The target was the molybdopterin synthase sulfur carrier subunit from Chloroflexota.

Target sequence: MTTVHVRLYAGLQDMIGARDIDMDLPAGATVARLREQLGQQYPVVQAFLPVLVCAVDEEYVPNEHVLREGDRVALIPPVSGGR

Starting nanobody, numbered sequentially rather than by an antibody scheme: EVQLVESGGGLVQAGGSLRLSCAASGFTVSGQLATWYRQAPGKEREWVAAIAFDDNTYYADSVKGRFTISRDNSKNTVYLQMNSLKPEDTAVYYCNVYVEVAYPFYEAYWGQGTQVTVSS

Modelled complex:
Amino acid sequence: MTTVHVRLYAGLQDMIGARDIDMDLPAGATVARLREQLGQQYPVVQAFLPVLVCAVDEEYVPNEHVLREGDRVALIPPVSGGR
Amino acid sequence: EVQLVESGGGLVQAGGSLRLSCAASGFTVSGQLATWYRQAPGKEREWVAAIAFDDNTYYADSVKGRFTISRDNSKNTVYLQMNSLKPEDTAVYYCNVYVEVAYPFYEAYWGQGTQVTVSS
């Protein structure tokens, strides 16, 4: 099992009522698996999954990126005009 | 050019109803993630409701059962029906739509806001 620390931004914070959550993932899990598991745990977040961008340690990563124990993952909805 | 324009705000007595509209131009709202947010003076912007890509709807606990988000694809418009309004619903209401700009990337578009004032 791999535990990652997920930081939620903007509307996601409001929807879940938390800025930070810990997620346990199978060893070797990718960002894609993280997104699936998040949507299962928080159905309201399911609405935003297609538009979310994932960053690990402040660098944008694709869905195929393999997550490591203790990774700091940010889920960021798109912004326009700095919102 | 892409534009979202909110309308339908106004002054209403507590217990009353309003329907907000968010008309889009330059892109189609059908099948897109659309949301409503609100911001009262001196407070942070608060999420109110969302209609997802699959037309499922989601609401903040504070408005659940009173507000309904919907869209009319023939008019390219997203709506927020607000019933049983309370003074604490007083805010500027903003419409936001996420639009794919280059596969698989999205951009968020916001309207200018419409004022809703609920008097007791």

All structures and binding outcomes described here came from prediction, and none was measured.

## Variant 1

Glutamate in place of binder Tyr98, with histidine in place of Tyr106, was predicted to weaken binding relative to the starting design, which remained the reference. These CDR3 tyrosines had covered target Phe48, Pro50, Val51 and Pro78, and the variant could not be placed reliably. More polar side chains probably suited this nonpolar patch poorly.

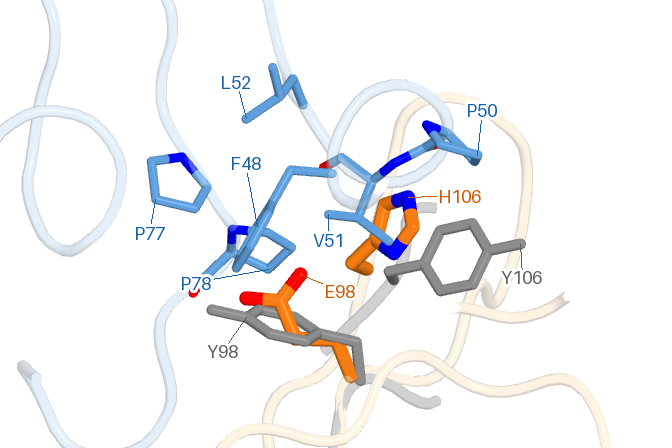
Glu98 and His106, overlaid on the earlier pose near target Phe48, Val51 and Pro78, with old side chains gray, new ones orange and target residues blue. In every panel, a dashed line is a polar contact in that particular model; some don't hold up in repeat predictions, and the text doesn't count them.

## Variant 2

With leucine in place of Ala52 in CDR2, the nanobody was predicted to bind worse. The alanine had rested against target Ala47, perhaps leaving too little room for leucine, and no dependable pose emerged.

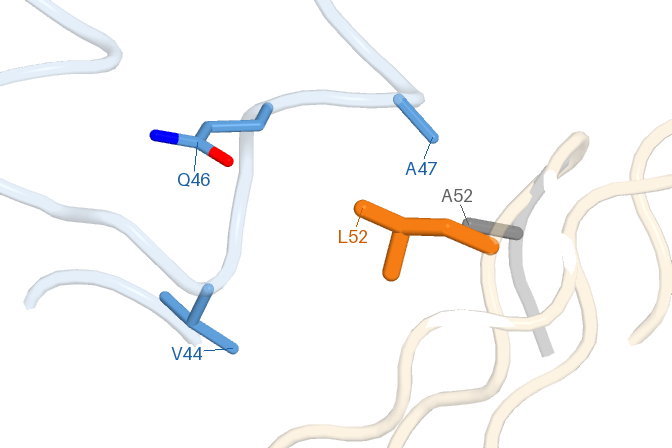
Leucine replacing binder Ala52, near target Val44, Gln46 and Ala47.

## Variant 3

Isoleucine in place of Phe53 in CDR2 was predicted to be tolerated, without displacing the reference. It kept the ring's contact with target Pro50 but not Val51, while binder Tyr58 reached target Pro43. A smaller hydrophobic group apparently sufficed.

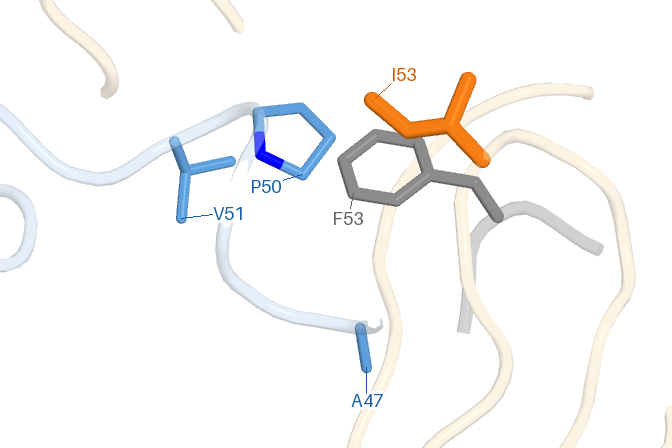
Isoleucine replacing binder Phe53, near target Ala47, Pro50 and Val51.

## Variant 4

Phenylalanine in place of both Leu33 and Tyr98 was predicted to be damaging. Both original binder residues had touched target Phe48 and Val51, and the variant's placement was uncertain. Crowding at CDR1 position 33 or loss of the tyrosine hydroxyl could have been responsible.

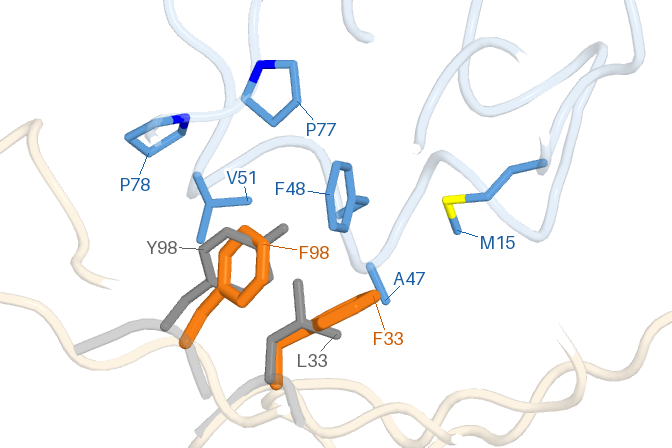
Phenylalanines replacing binder Leu33 and Tyr98, near target Ala47, Phe48, Val51 and Pro78.

## Variant 5

Valine in place of Leu33, together with tryptophan in place of Phe53, was predicted to weaken binding. No reliable complex was obtained. Valine may have fallen short of target Ala47, Phe48 and Val51, or tryptophan may have been too bulky beside target Pro50.

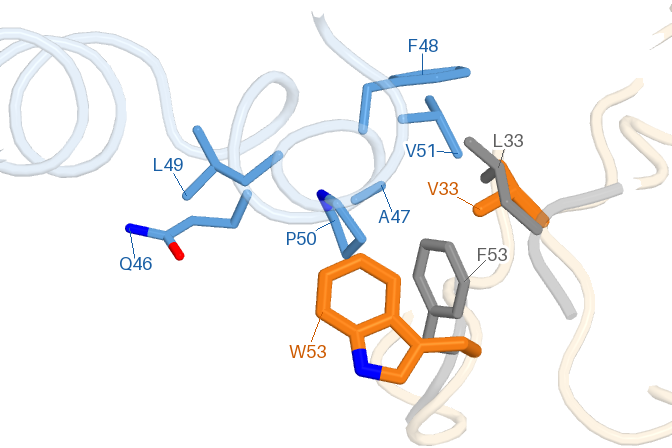
Valine and tryptophan replacing binder Leu33 and Phe53, near target Ala47, Phe48, Pro50 and Val51.

## Variant 6

Valine in place of Tyr58 in CDR2 was predicted to leave binding about the same and was not retained. Contact with target Val44 survived while that with Ala47 disappeared, suggesting that the ring was dispensable.

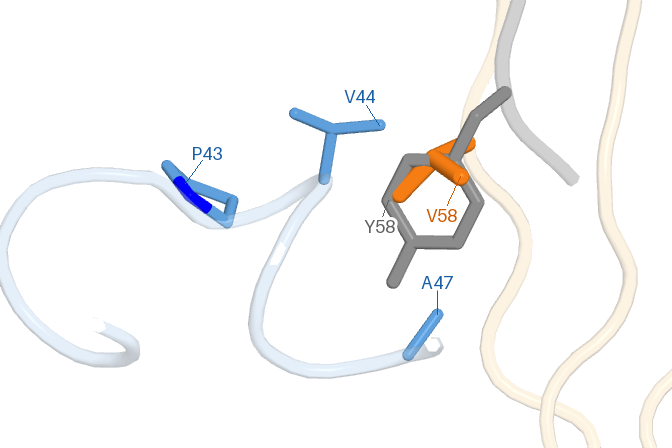
Valine replacing binder Tyr58, near target Pro43, Val44 and Ala47.

## Variant 7

Tyrosine in place of Ala50, with threonine in place of Ala108, was predicted to strengthen binding greatly, and this variant became the reference. In CDR2, Ala50 had made no consistent contact, whereas tyrosine lay against target Met15 and Phe48 and hydrogen-bonded to the Val44 backbone. In CDR3, Ala108 had formed a backbone hydrogen bond with target Ser80; threonine instead touched Pro78 and paired its main chain with those of Val79 and Gly81.

Binder Glu107 also met target Val79, although binder Thr35, Phe53 and Tyr58 lost their respective contacts with target Phe48, Pro50 and Ala47. Either mutation, or both, could have supplied the gain.

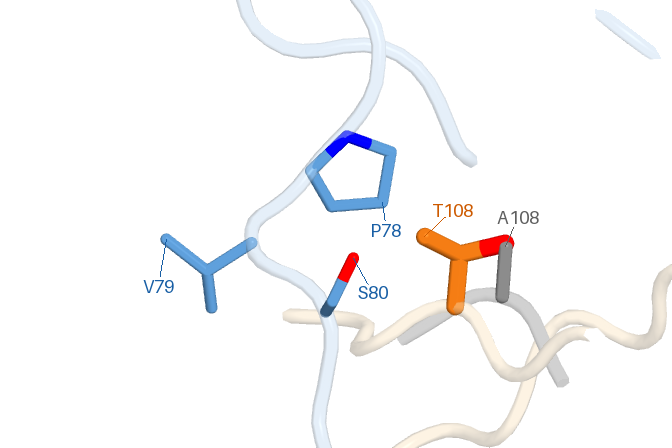
Threonine replacing binder Ala108, near target Pro78, Val79 and Ser80.

## Variant 8

A nanobody carrying tryptophan in place of Tyr58 and threonine in place of Tyr106 was predicted to bind far worse than the new reference. The tyrosines had touched target Val44, and Val51 and Pro78, respectively, and the pose was now unresolved. Excess bulk at 58 or lost coverage at 106 were both plausible causes.

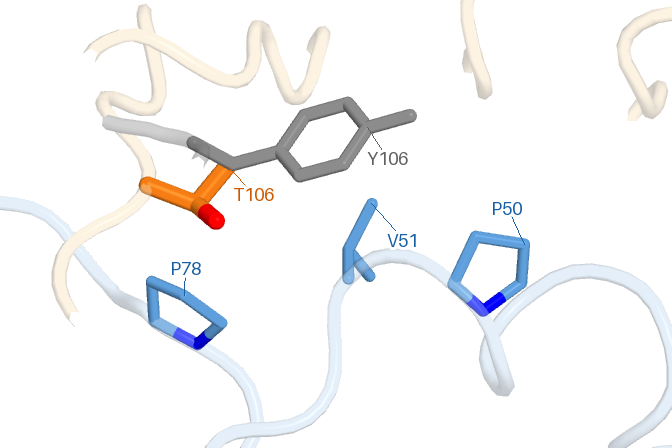
Threonine replacing binder Tyr106, near target Pro50, Val51 and Pro78.

## Variant 9

Leucine in place of Thr35 in CDR1 was predicted to be advantageous and was carried into the reference. Threonine had only grazed target Phe48, whereas the longer, nonpolar leucine settled against it, probably filling a gap. Binder Leu33 gained contact with target Val51, while binder Tyr50 and Tyr106 lost theirs with target Phe48 and Pro78, respectively.

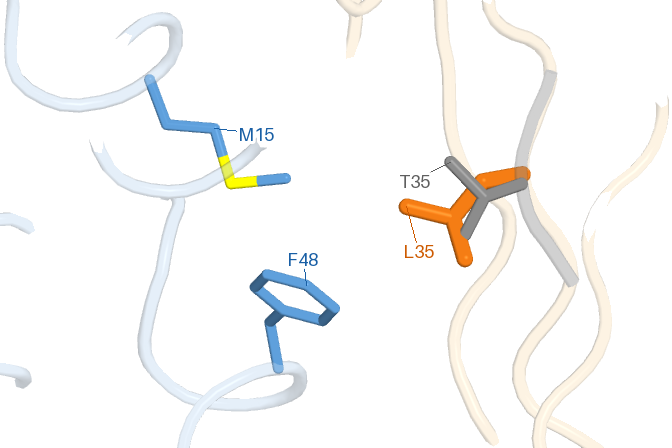
Leucine replacing binder Thr35, near target Met15 and Phe48.

## Variant 10

Isoleucine in place of Val101 and aspartate in place of Tyr103 were together predicted to be neutral, so the reference stood. Neither CDR3 position engaged the target consistently, before or after. A salt bridge between binder Glu44 and target Arg19 disappeared without evident cost.

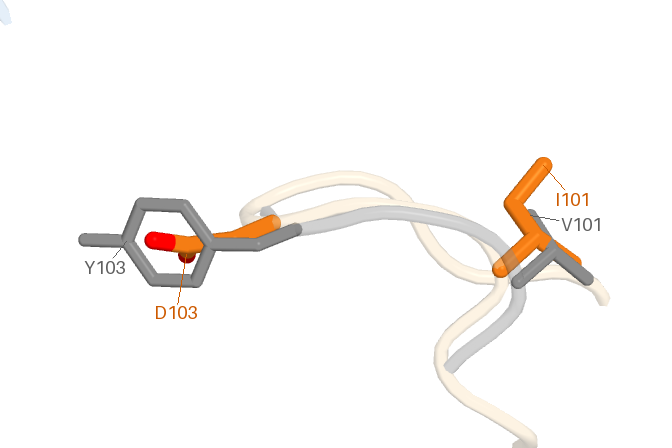
Isoleucine and aspartate replacing binder Val101 and Tyr103, with no target residue close enough to draw.

## Variant 11

Serine in place of Tyr106, combined with histidine in place of Thr108, was predicted to be severely damaging. The variant had no trustworthy pose. Serine was probably too small to cover target Val51, or histidine may have disturbed the main-chain pairing with target Val79 and Gly81.

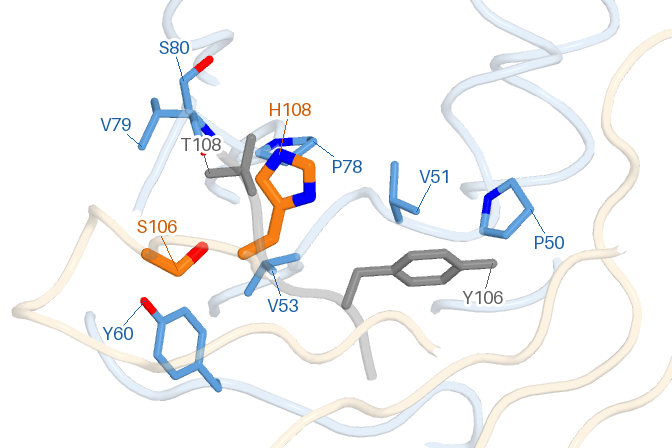
Serine and histidine replacing binder Tyr106 and Thr108, near target Val51, Pro78, Val79 and Ser80.

## Variant 12

On its own, isoleucine in place of Val101 was predicted to make little difference and was not adopted at this step. Like valine, it made no lasting target contact, although binder Glu1 now touched target Arg83.

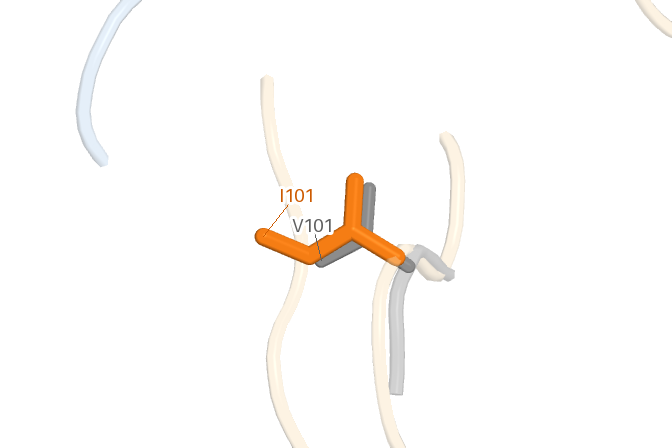
Isoleucine replacing binder Val101, with no target residue within drawing range.

## Variant 13

Aspartate in place of Tyr103 alone was predicted to be tolerated, leaving the reference unchanged. Neither residue held a target contact, which probably explained why exchanging a ring for a charge mattered so little.

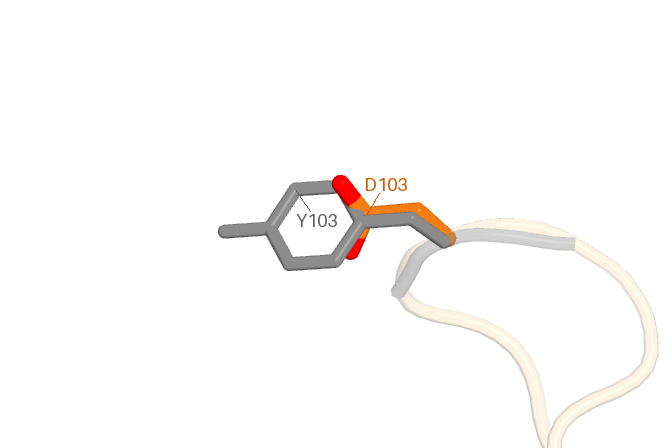
Aspartate replacing binder Tyr103, with no target residue near enough to show.

## Variant 14

Histidine in place of Tyr98 was predicted to weaken binding sharply. Tyrosine had spanned target Phe48, Val51 and Pro78, and without it the nanobody could not be positioned with confidence. The smaller, more polar ring was presumably a poor match for this hydrophobic cluster.

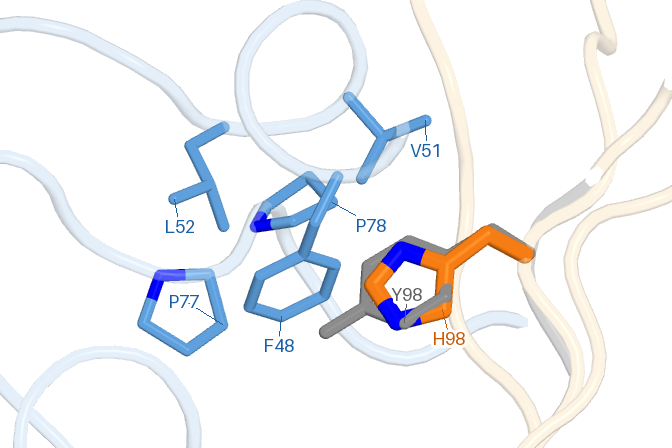
Histidine replacing binder Tyr98, overlaid on the earlier pose near target Phe48, Val51 and Pro78.

## Variant 15

With isoleucine in place of Tyr50, the nanobody was predicted to bind much worse. Isoleucine touched target Met15 and Phe48 but lost the contact with Val44 and could not hydrogen-bond to its backbone. Binder Ala52, Phe53 and Tyr58 gained contacts, while the framework lost Tyr37's contact with target Gly11, Glu44's salt bridge to target Arg19 and Trp47's backbone hydrogen bond to target Asp14. The tyrosine's reach and hydroxyl thus seemed to anchor the pose.

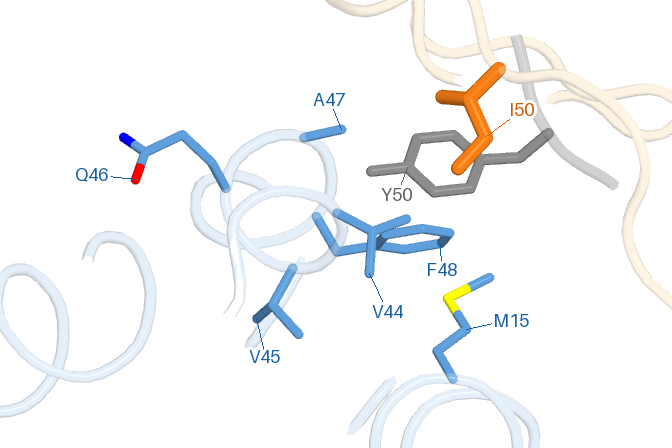
Isoleucine replacing binder Tyr50, near target Met15, Val44 and Phe48.

## Variant 16

Tryptophan in place of Tyr106, with isoleucine in place of Thr108, was predicted to be highly damaging. No credible pose remained to show whether the contact with target Val51 or the hydrogen bonds to Val79 and Gly81 survived. Either larger side chain may have crowded this part of the site.

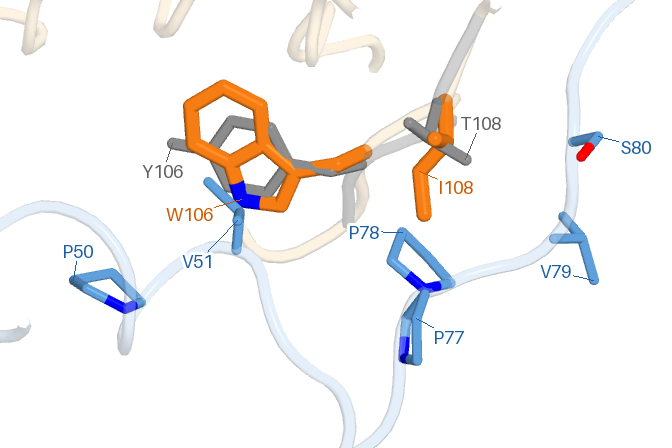
Trp106 and Ile108, overlaid on the earlier pose near target Val51, Pro78, Val79 and Ser80.

## Variant 17

Aspartate in place of Phe53 and alanine in place of Thr108 were jointly predicted to weaken binding. Aspartate gave up the ring's contact with target Val51, and alanine only brushed target Pro78, Val79 and Gly81, without the main-chain hydrogen bonds. Binder Tyr106 gained target Pro50, but the salt bridge to target Arg19 was lost. Either mutation could have caused the decline.

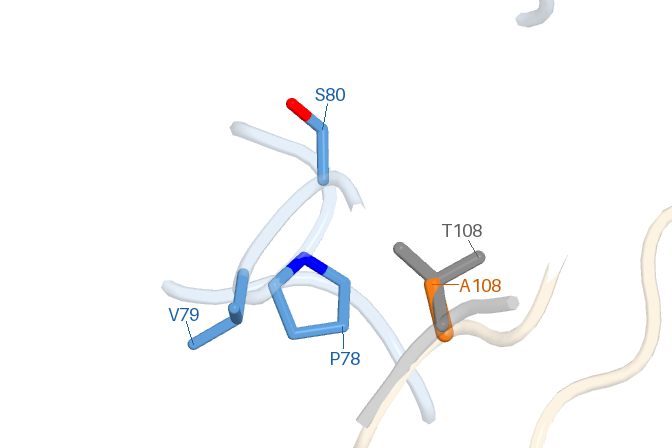
Alanine replacing binder Thr108, near target Pro78, Val79 and Ser80.

## Variant 18

Threonine in place of Gln32 in CDR1, with isoleucine in place of Val101, was predicted to strengthen binding, and both were kept. Neither position contacted the target consistently, before or after. Binder Tyr50 regained target Phe48 and binder Leu33 lost target Val51, but these shifts did not clearly explain the gain. Ile101 alone had been neutral, and Thr32 was never tested separately.

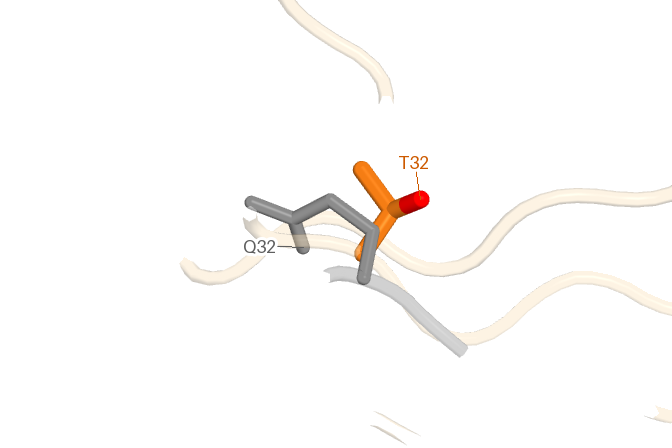
Threonine replacing binder Gln32, with no target residue close enough to draw.

## Final design and target preferences

Variant 18 was the best design overall, with a confidently modelled interface, and was predicted to bind far better than the starting nanobody. It carried Thr32, Leu35, Tyr50, Ile101 and Thr108.

Final sequence: EVQLVESGGGLVQAGGSLRLSCAASGFTVSGTLALWYRQAPGKEREWVAYIAFDDNTYYADSVKGRFTISRDNSKNTVYLQMNSLKPEDTAVYYCNVYVEIAYPFYETYWGQGTQVTVSS

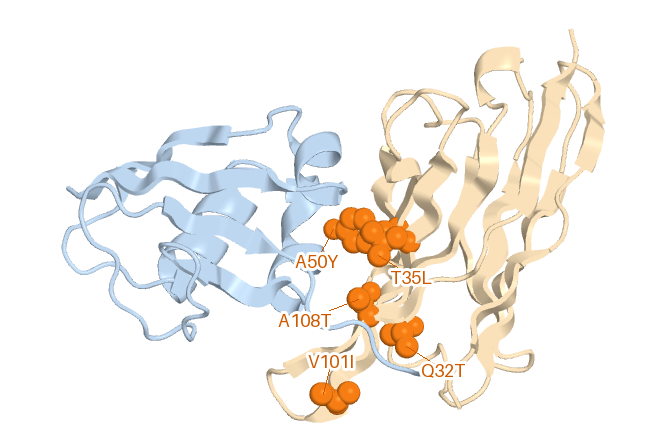
The final complex, with the target pale blue, the binder pale orange and side chains that differ from the start as orange spheres.

The predictions favored hydrophobic coverage of target Phe48, Val51 and Pro78, supplied by leucines at binder positions 33 and 35 and tyrosines at 98 and 106. At position 50 they favored tyrosine, which could cover target Met15 and Phe48 while hydrogen-bonding to the Val44 backbone. Threonine at 108 accompanied main-chain pairing with target Val79 and Gly81, and framework Tyr37, Glu44 and Trp47 completed the site at target Gly11, Arg19, Asp14 and Met15.

Smaller hydrophobic residues were tolerated at 53 and 58 in the starting design, and the noncontacting positions 101 and 103 accepted the substitutions tried. The predictions argued against histidine at 98, isoleucine at 50 and leucine at 52. Every variant that replaced Leu33, Tyr106 or Thr108 was also predicted to bind worse, although each carried a second mutation, so the case for preserving these residues was less direct.